The binder, a nanobody, covers a patch of strands, helices and loops on a glutaredoxin domain-containing protein from Chloroflexota, where hydrophobic side chains lie among polar and acidic ones. All structures here are predicted, and every effect on binding is computed rather than measured.

Target sequence: MITVFTHPECEYSKMLIDDLEESGENFQNIDLLVDPEFWNSVENVCKGNRMTPLTVYEDGSHQVGYNGVASKF

Starting nanobody: EVQLVESGGGLVQPGGSLTLSCAASGFTLTNTYLAWYRQAPGKKRELVAGIITVGITSYADSVKGRFTISRDNAKNSVYLQMNSLRAEDTAVYYCAAIRYSKYSSDRKFYWGQGTLVTVSS

Modelled complex:
Amino acid sequence: MITVFTHPECEYSKMLIDDLEESGENFQNIDLLVDPEFWNSVENVCKGNRMTPLTVYEDGSHQVGYNGVASKF
Amino acid sequence: EVQLVESGGGLVQPGGSLTLSCAASGFTLTNTYLAWYRQAPGKKRELVAGIITVGITSYADSVKGRFTISRDNAKNSVYLQMNSLRAEDTAVYYCAAIRYSKYSSDRKFYWGQGTLVTVSS
Repeated sequence: MITVFTHPECEYSKMLIDDLEESGENFQNIDLLVDPEFWNSVENVCKGNRMTPLTVYEDGSHQVGYNGVASKF
Repeated sequence: EVQLVESGGGLVQPGGSLTLSCAASGFTLTNTYLAWYRQAPGKKRELVAGIITVGITSYADSVKGRFTISRDNAKNSVYLQMNSLRAEDTAVYYCAAIRYSKYSSDRKFYWGQGTLVTVSS
């Protein structure tokens, strides 16, 4: 199951979620406004940067952004 | 029913090491966010370390380089290796499993009972 770190002020997070729902993918959504303590996970992956969306695949690989673009906080 | 049981706490001298263990039952840990929190007397509970997968971990700044979180899905367990312990690490340590849905407001925390770690000279 895919894990996505998102923020409600991030339009790219919304676009990614919409794409995942349209494709029928199973995923879980970690909202960083609701649980800001999990920014540490994003920072660890993004060299200390707070960037959304961050997609984590079941095999442990990850992808920052949506179509090459991300919000930075 | 989801249950988390911590073990491995105790008394240790500064500079010492401990390994905390947390065994889970009642759900599959695969792709569950697993974490260790701690709470010192008079302080709020704080995130110490978290893990989604082997390659995706997080640590509080105060423990980076000293603590290592790991998971063993076959044993349905999560671990915290604590090295170079300091007096300020004294706290009750809680294992947590966090289940998220695709809608961010729908998440549920499952907590263990806690295990006491005391670091004193």

Numbering runs sequentially along each chain, not by an antibody scheme. Mutated residues belong to the binder, and the residues they touch belong to the target.

## Variant 1: CDR2 and CDR3

We begin with Ile52 to Val, Ser104 to Tyr and Phe109 to Ala. Ile52 rests on the target's Phe5, Ser104 hydrogen bonds to Asp31, and Phe109 grazes Asp35. Predicted binding strength shrinks. No reliable pose emerges, so the cause is unclear.

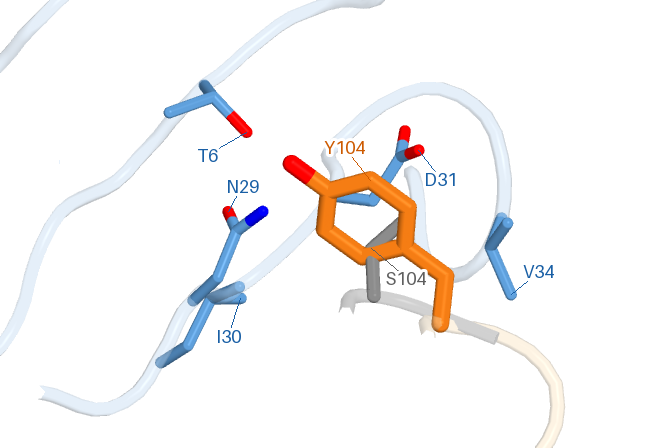
Ser104 to Tyr, overlaid on the earlier pose near target Asp31 and Val34, with the old side chain gray, the new orange and target residues blue. Here and below, any dashes link polar atoms that lie close in one sampled model; the text goes by what most predictions agree on, which may be fewer bonds.

## Variant 2: around target Ser41

Tyr33 to Ser and Ser58 to Asn replace two hydrogen bond partners of Ser41, with Tyr33 also touching Phe38. The variant is modelled as a worse binder than the running best. Its placement is uncertain, and either mutation could be responsible.

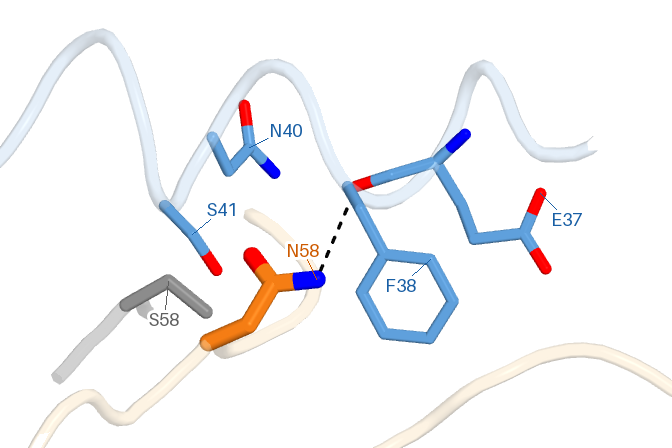
Ser58 to Asn beside target Asn40 and Ser41.

## Variant 3: two lysines

Lys102 to Thr comes with Lys108 to Thr. Lys102 lies against Phe27 and bonds to Asn29 through its backbone, while Lys108 has no steady partner. Predicted binding moves downward, with no dependable structure to explain why.

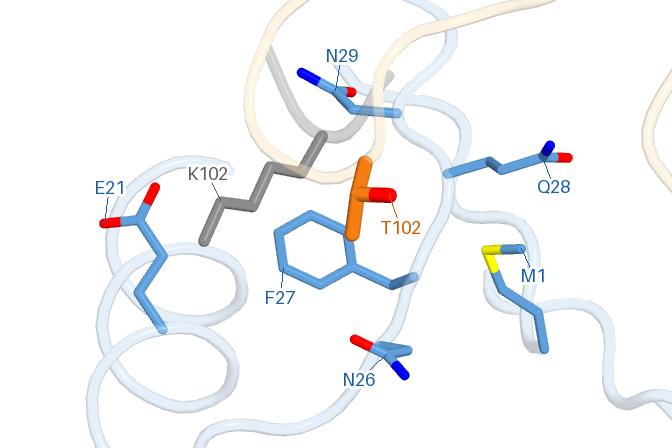
Lys102 to Thr near target Phe27 and Asn29.

## Variant 4: smaller side chains

Next are Ile56 to Val and Tyr103 to His. Ile56 meets the target's Val45 and Val56, and Tyr103 brushes Glu21. The computed verdict is roughly neutral, so the start remains the running best. The new valine trades Val45 for Gly60, perhaps an even exchange, and histidine still brushes Glu21.

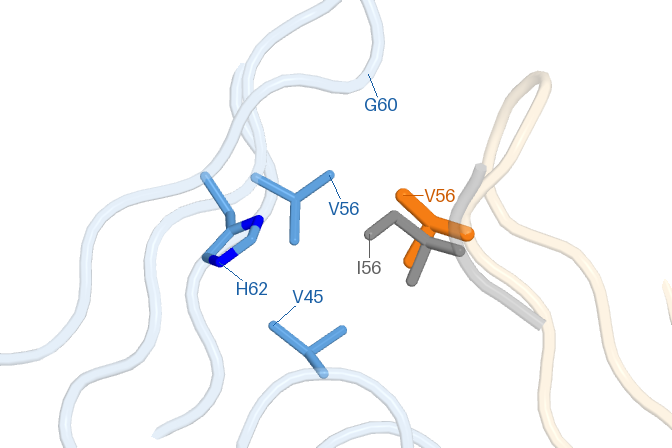
Ile56 to Val among target Val45, Val56 and Gly60.

## Variant 5: two phenylalanines

Tyr33 to Phe removes the CDR1 hydroxyl that bonds to Ser41, and Ile56 to Phe enlarges the side chain on the two target valines. The pair is predicted to be highly beneficial and is carried forward.

Phe33 touches Ile30 as well as Phe38, while Phe56 keeps both valines and reaches His62. Broader hydrophobic packing probably outweighs the lost hydrogen bonding, though the two mutations' shares cannot be separated here.

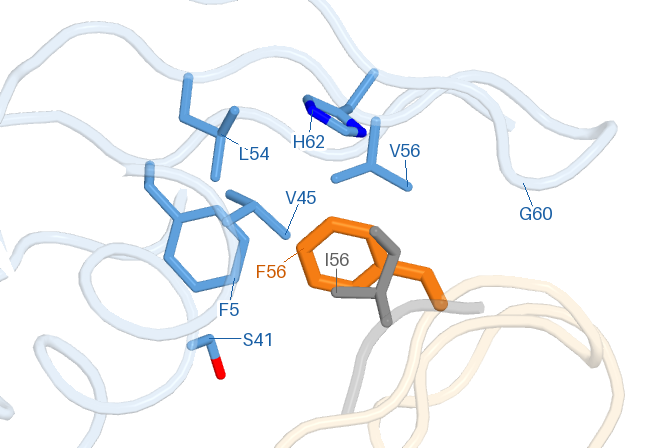
Ile56 to Phe among target Val45, Val56 and His62.

## Variant 6: leucine at 56

Phe56 to Leu replaces the ring lying against those valines and His62. If it is introduced, the prediction is a large impairment. Leucine keeps the valines and finds Phe5 but loses His62, and the binder's Ile52 loses contacts too. Hydrophobicity alone seems insufficient here.

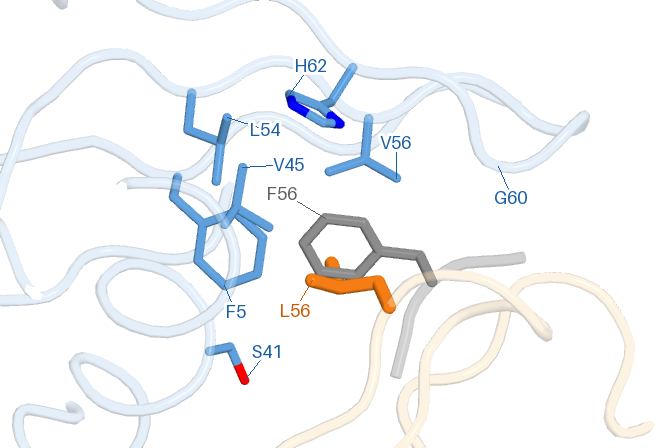
Phe56 to Leu with target Phe5, Val45, Val56 and His62.

## Variant 7: a CDR2 pair

Phe56 to Leu now accompanies Ser58 to Asn, replacing both that ring and a serine bonded to Asn40 and Ser41. Expected binding strength shrinks sharply. Leucine again misses His62, and asparagine bonds to the Glu37 backbone instead. Losing the ring could be explanation enough.

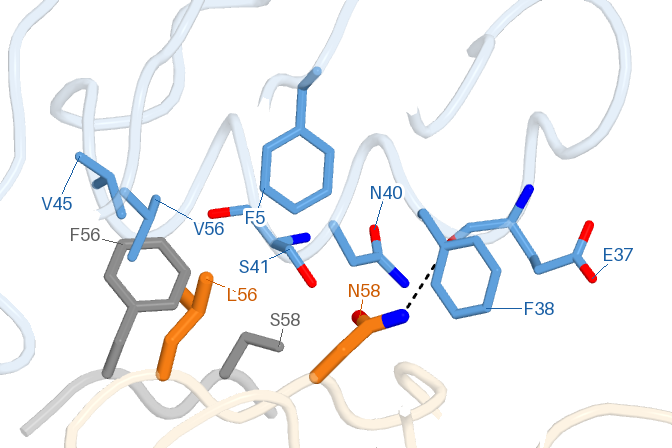
Phe56 to Leu and Ser58 to Asn near target Glu37, Ser41 and Val56.

## Variant 8: a CDR3 hydroxyl

Tyr100 to Phe alters a residue that sits on Gln28, Ile30 and Phe38 and hydrogen bonds to Asp35. This variant is a better predicted binder than the running best and replaces it. The ring keeps its packing and adds Asn29. Possibly the hydroxyl's bond did not repay the cost of shedding water.

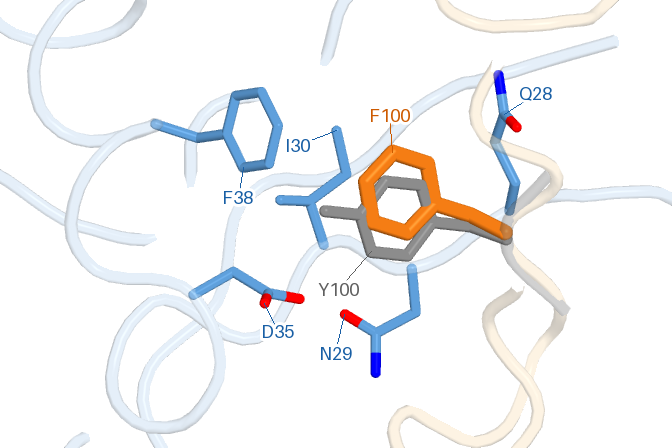
Tyr100 to Phe with target Ile30, Asp35 and Phe38.

## Variant 9: larger polar residues

Thr53 to Arg and Ser104 to His change the partners of Glu58 and Asp31, respectively. The modelled verdict is unfavorable. Arginine bonds to the backbones of Met1 and Glu58, but histidine loses the Asp31 hydrogen bond, which may matter more.

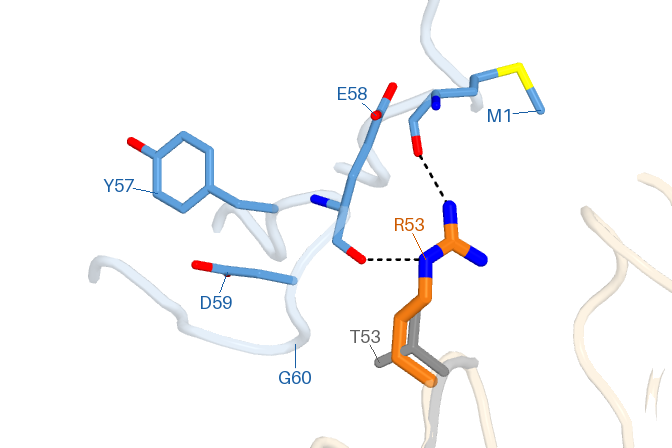
Thr53 to Arg near target Met1 and Glu58.

## Variant 10: positions 56 and 102

Phe56 to His puts a polar ring by the target valines, and Lys102 to Ile changes the residue against Phe27. The combination is computed to be strongly detrimental. It has no trustworthy pose, though histidine may suit the hydrophobic patch poorly.

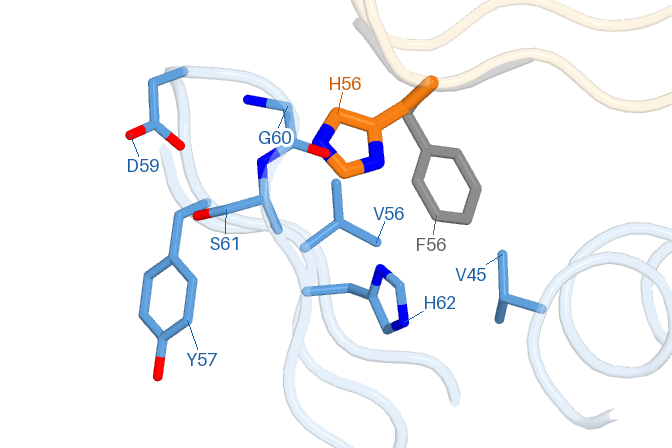
Phe56 to His, overlaid on the earlier pose near target Val45, Val56 and His62.

## Variant 11: positions 52, 53 and 105

Here Ile52 to Leu joins Thr53 to Arg and Ser105 to Gly. Ile52 touches Thr3, Phe5 and the target's Val56, Thr53 touches Glu58, and Ser105 has no steady partner. With all three, the prediction is an improvement, giving a new running best.

Leucine gives up Phe5, arginine makes no lasting contact, and glycine skims Asp31 and Val34. The binder's Val54 now settles on Glu58 and Gly60. The loops may fit better, but no single mutation can be credited.

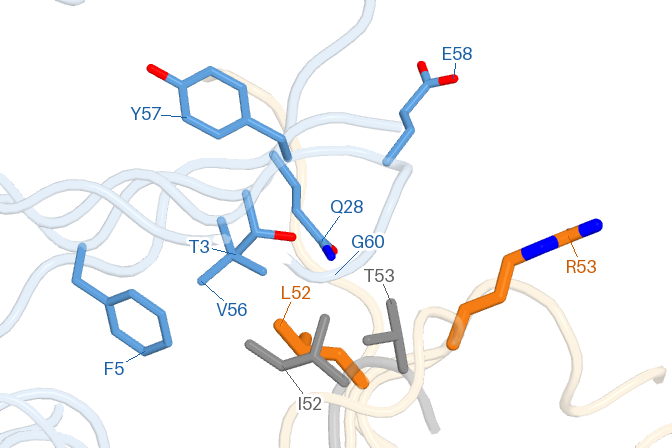
Ile52 to Leu and Thr53 to Arg near target Thr3, Val56 and Glu58.

## Variant 12: isoleucine at 100

Phe100 to Ile swaps the ring on Gln28, Ile30 and Phe38 for a branched chain. Predicted binding strength falls steeply. Isoleucine touches only Asn26, suggesting that the ring helps hold CDR3 in place.

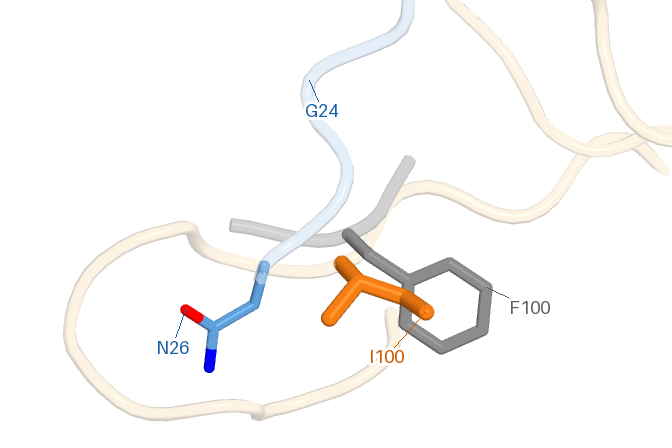
Phe100 to Ile near target Gly24 and Asn26, with the old binder overlaid on the new pose.

## Variant 13: lysine at 56

Phe56 to Lys puts a charge where the ring meets target Ser41, Val45, Val56 and His62. This is modelled as a far worse binder than the running best. No convincing pose forms, plausibly because burying a charge against valines is costly.

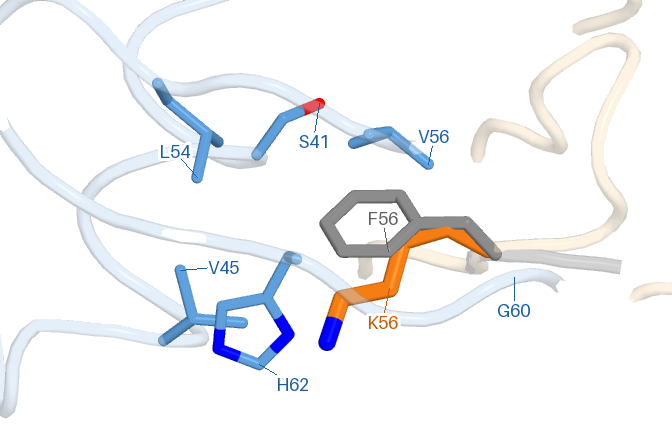
Phe56 to Lys, overlaid on the earlier pose near target Val45 and Val56.

## Variant 14: hydrophobic CDR3 residues

Lys102 to Met and Gly105 to Leu change the residue on Phe27 and the one skimming Asp31 and Val34. Expected binding heads sharply downward. Without a reliable pose, lost charge and reduced loop flexibility are only guesses.

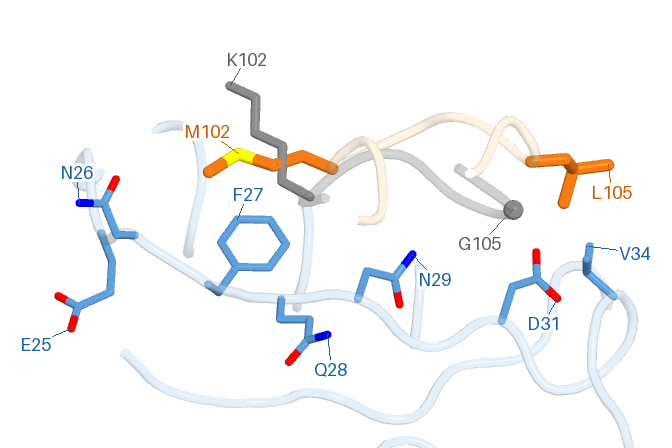
Lys102 to Met and Gly105 to Leu near target Phe27, Asp31 and Val34.

## Variant 15: positions 56 and 109

Phe56 to Ile restores the starting residue at the valine patch, while Phe109 to Tyr alters a ring grazing Asp35, Glu37 and Phe38. The computed verdict is very unfavorable. Tyrosine keeps those light contacts, but isoleucine loses Ser41 and His62, making it the likelier cause.

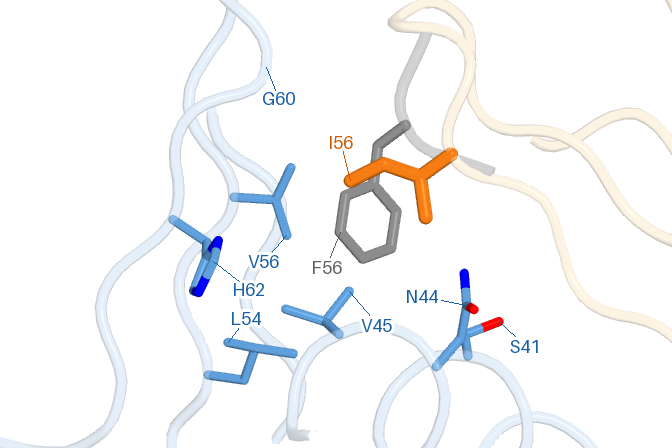
Phe56 to Ile with target Ser41, Val45, Val56 and His62.

## Variant 16: isoleucine at 109

Phe109 to Ile changes only that grazing ring. The mutation is predicted to be detrimental. Isoleucine makes no steady contact, and the binder's Arg107 stops packing against Asp35, so the ring may support its own loop.

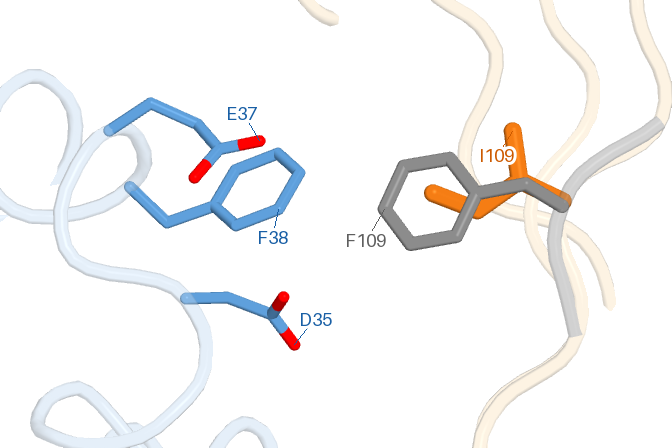
Phe109 to Ile near target Asp35, Glu37 and Phe38.

## Variant 17: tyrosine at 100

Phe100 to Tyr returns the hydroxyl to the ring on Gln28, Ile30 and Phe38. If it is introduced, binding is expected to suffer. The Asp35 hydrogen bond returns but the Phe38 contact goes, again suggesting that packing matters more here.

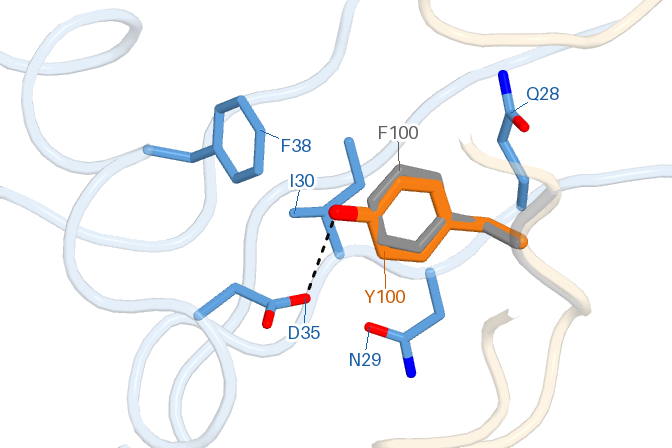
Phe100 to Tyr with target Ile30, Asp35 and Phe38.

## Variant 18: all three loops

This variant combines Phe33 to Asn, Ser58 to Lys and Phe109 to Tyr. Phe33 covers Ile30 and Phe38, Ser58 bonds to Ser41, and Phe109 lightly meets Asp35, Glu37 and Phe38. The set is computed to be severely detrimental. No clear pose results, though lost packing at 33 or crowding at 58 could contribute.

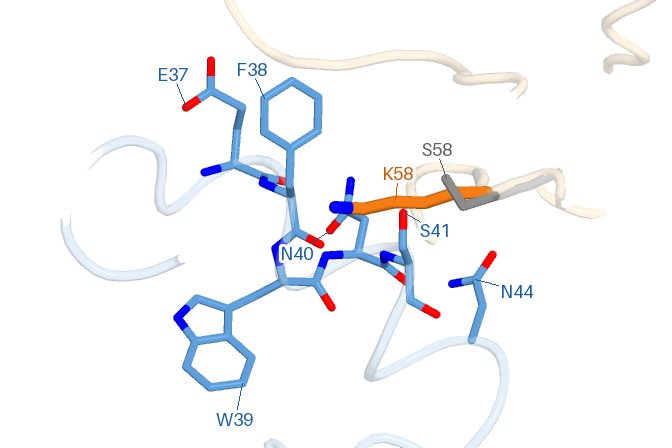
Ser58 to Lys, overlaid on the earlier pose near target Asn40 and Ser41.

## Variant 19: positions 52, 101 and 105

Leu52 to Ile comes with Ser101 to Arg and Gly105 to Tyr. Leu52 touches target Thr3 and Val56, Ser101 pairs backbones with Asn29, and Gly105 skims Asp31 and Val34. Predicted binding strength shrinks greatly.

Isoleucine regains Phe5 and arginine keeps the backbone bond, while tyrosine finds no steady partner and the binder's Val54 leaves Glu58 and Gly60. These shifts do not clearly explain so large a drop.

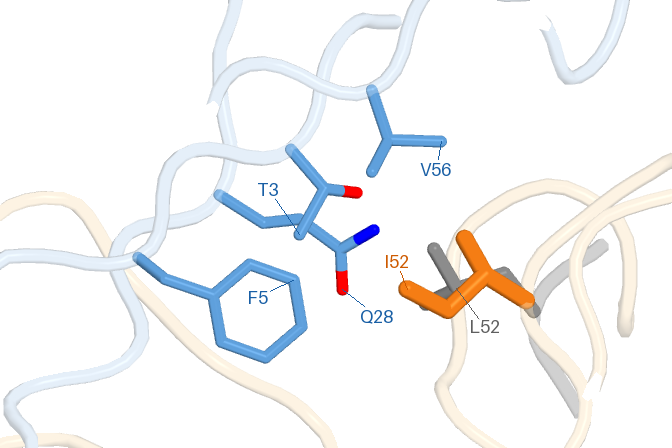
Leu52 to Ile with target Thr3, Phe5 and Val56.

## What the target wants

The best design overall is variant 11, predicted to bind far better than the start. It carries Tyr33 to Phe, Ile52 to Leu, Thr53 to Arg, Ile56 to Phe, Tyr100 to Phe and Ser105 to Gly.

Final sequence: EVQLVESGGGLVQPGGSLTLSCAASGFTLTNTFLAWYRQAPGKKRELVAGILRVGFTSYADSVKGRFTISRDNAKNSVYLQMNSLRAEDTAVYYCAAIRFSKYSGDRKFYWGQGTLVTVSS

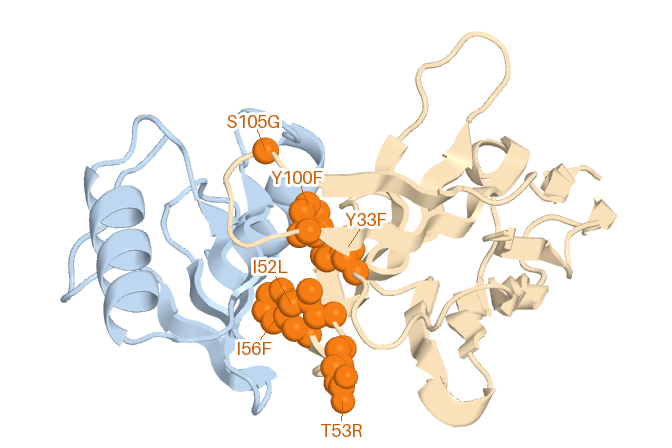
The final complex, with the target pale blue, the binder pale orange and side chains that differ from the start as orange spheres.

The predictions favor a phenylalanine in each binding loop. Phe33 and Phe100 share the target's Ile30 and Phe38, while Phe56 spans its Ser41, Val45, Val56 and His62. Single mutations support this choice at 56 and 100, whereas 33 changes only alongside other positions.

Around these rings, the favored binder packs Leu52 and Val54 against the target and keeps Phe109 at the edge. Its polar links run from Tyr37 to Glu37, Ser58 to Ser41, Ser104 to Asp31 and Arg107 to Asp35, with backbone bonds from 101 and 102 to Asn29. Small residues at 58, 104 and 105 and lysine at 102 look worth keeping, though that evidence comes from combined mutations.

Above all, the predictions argue against aliphatic or charged side chains at binder position 56, and against removing the ring at 100 or giving it a hydroxyl, even one that gains a hydrogen bond.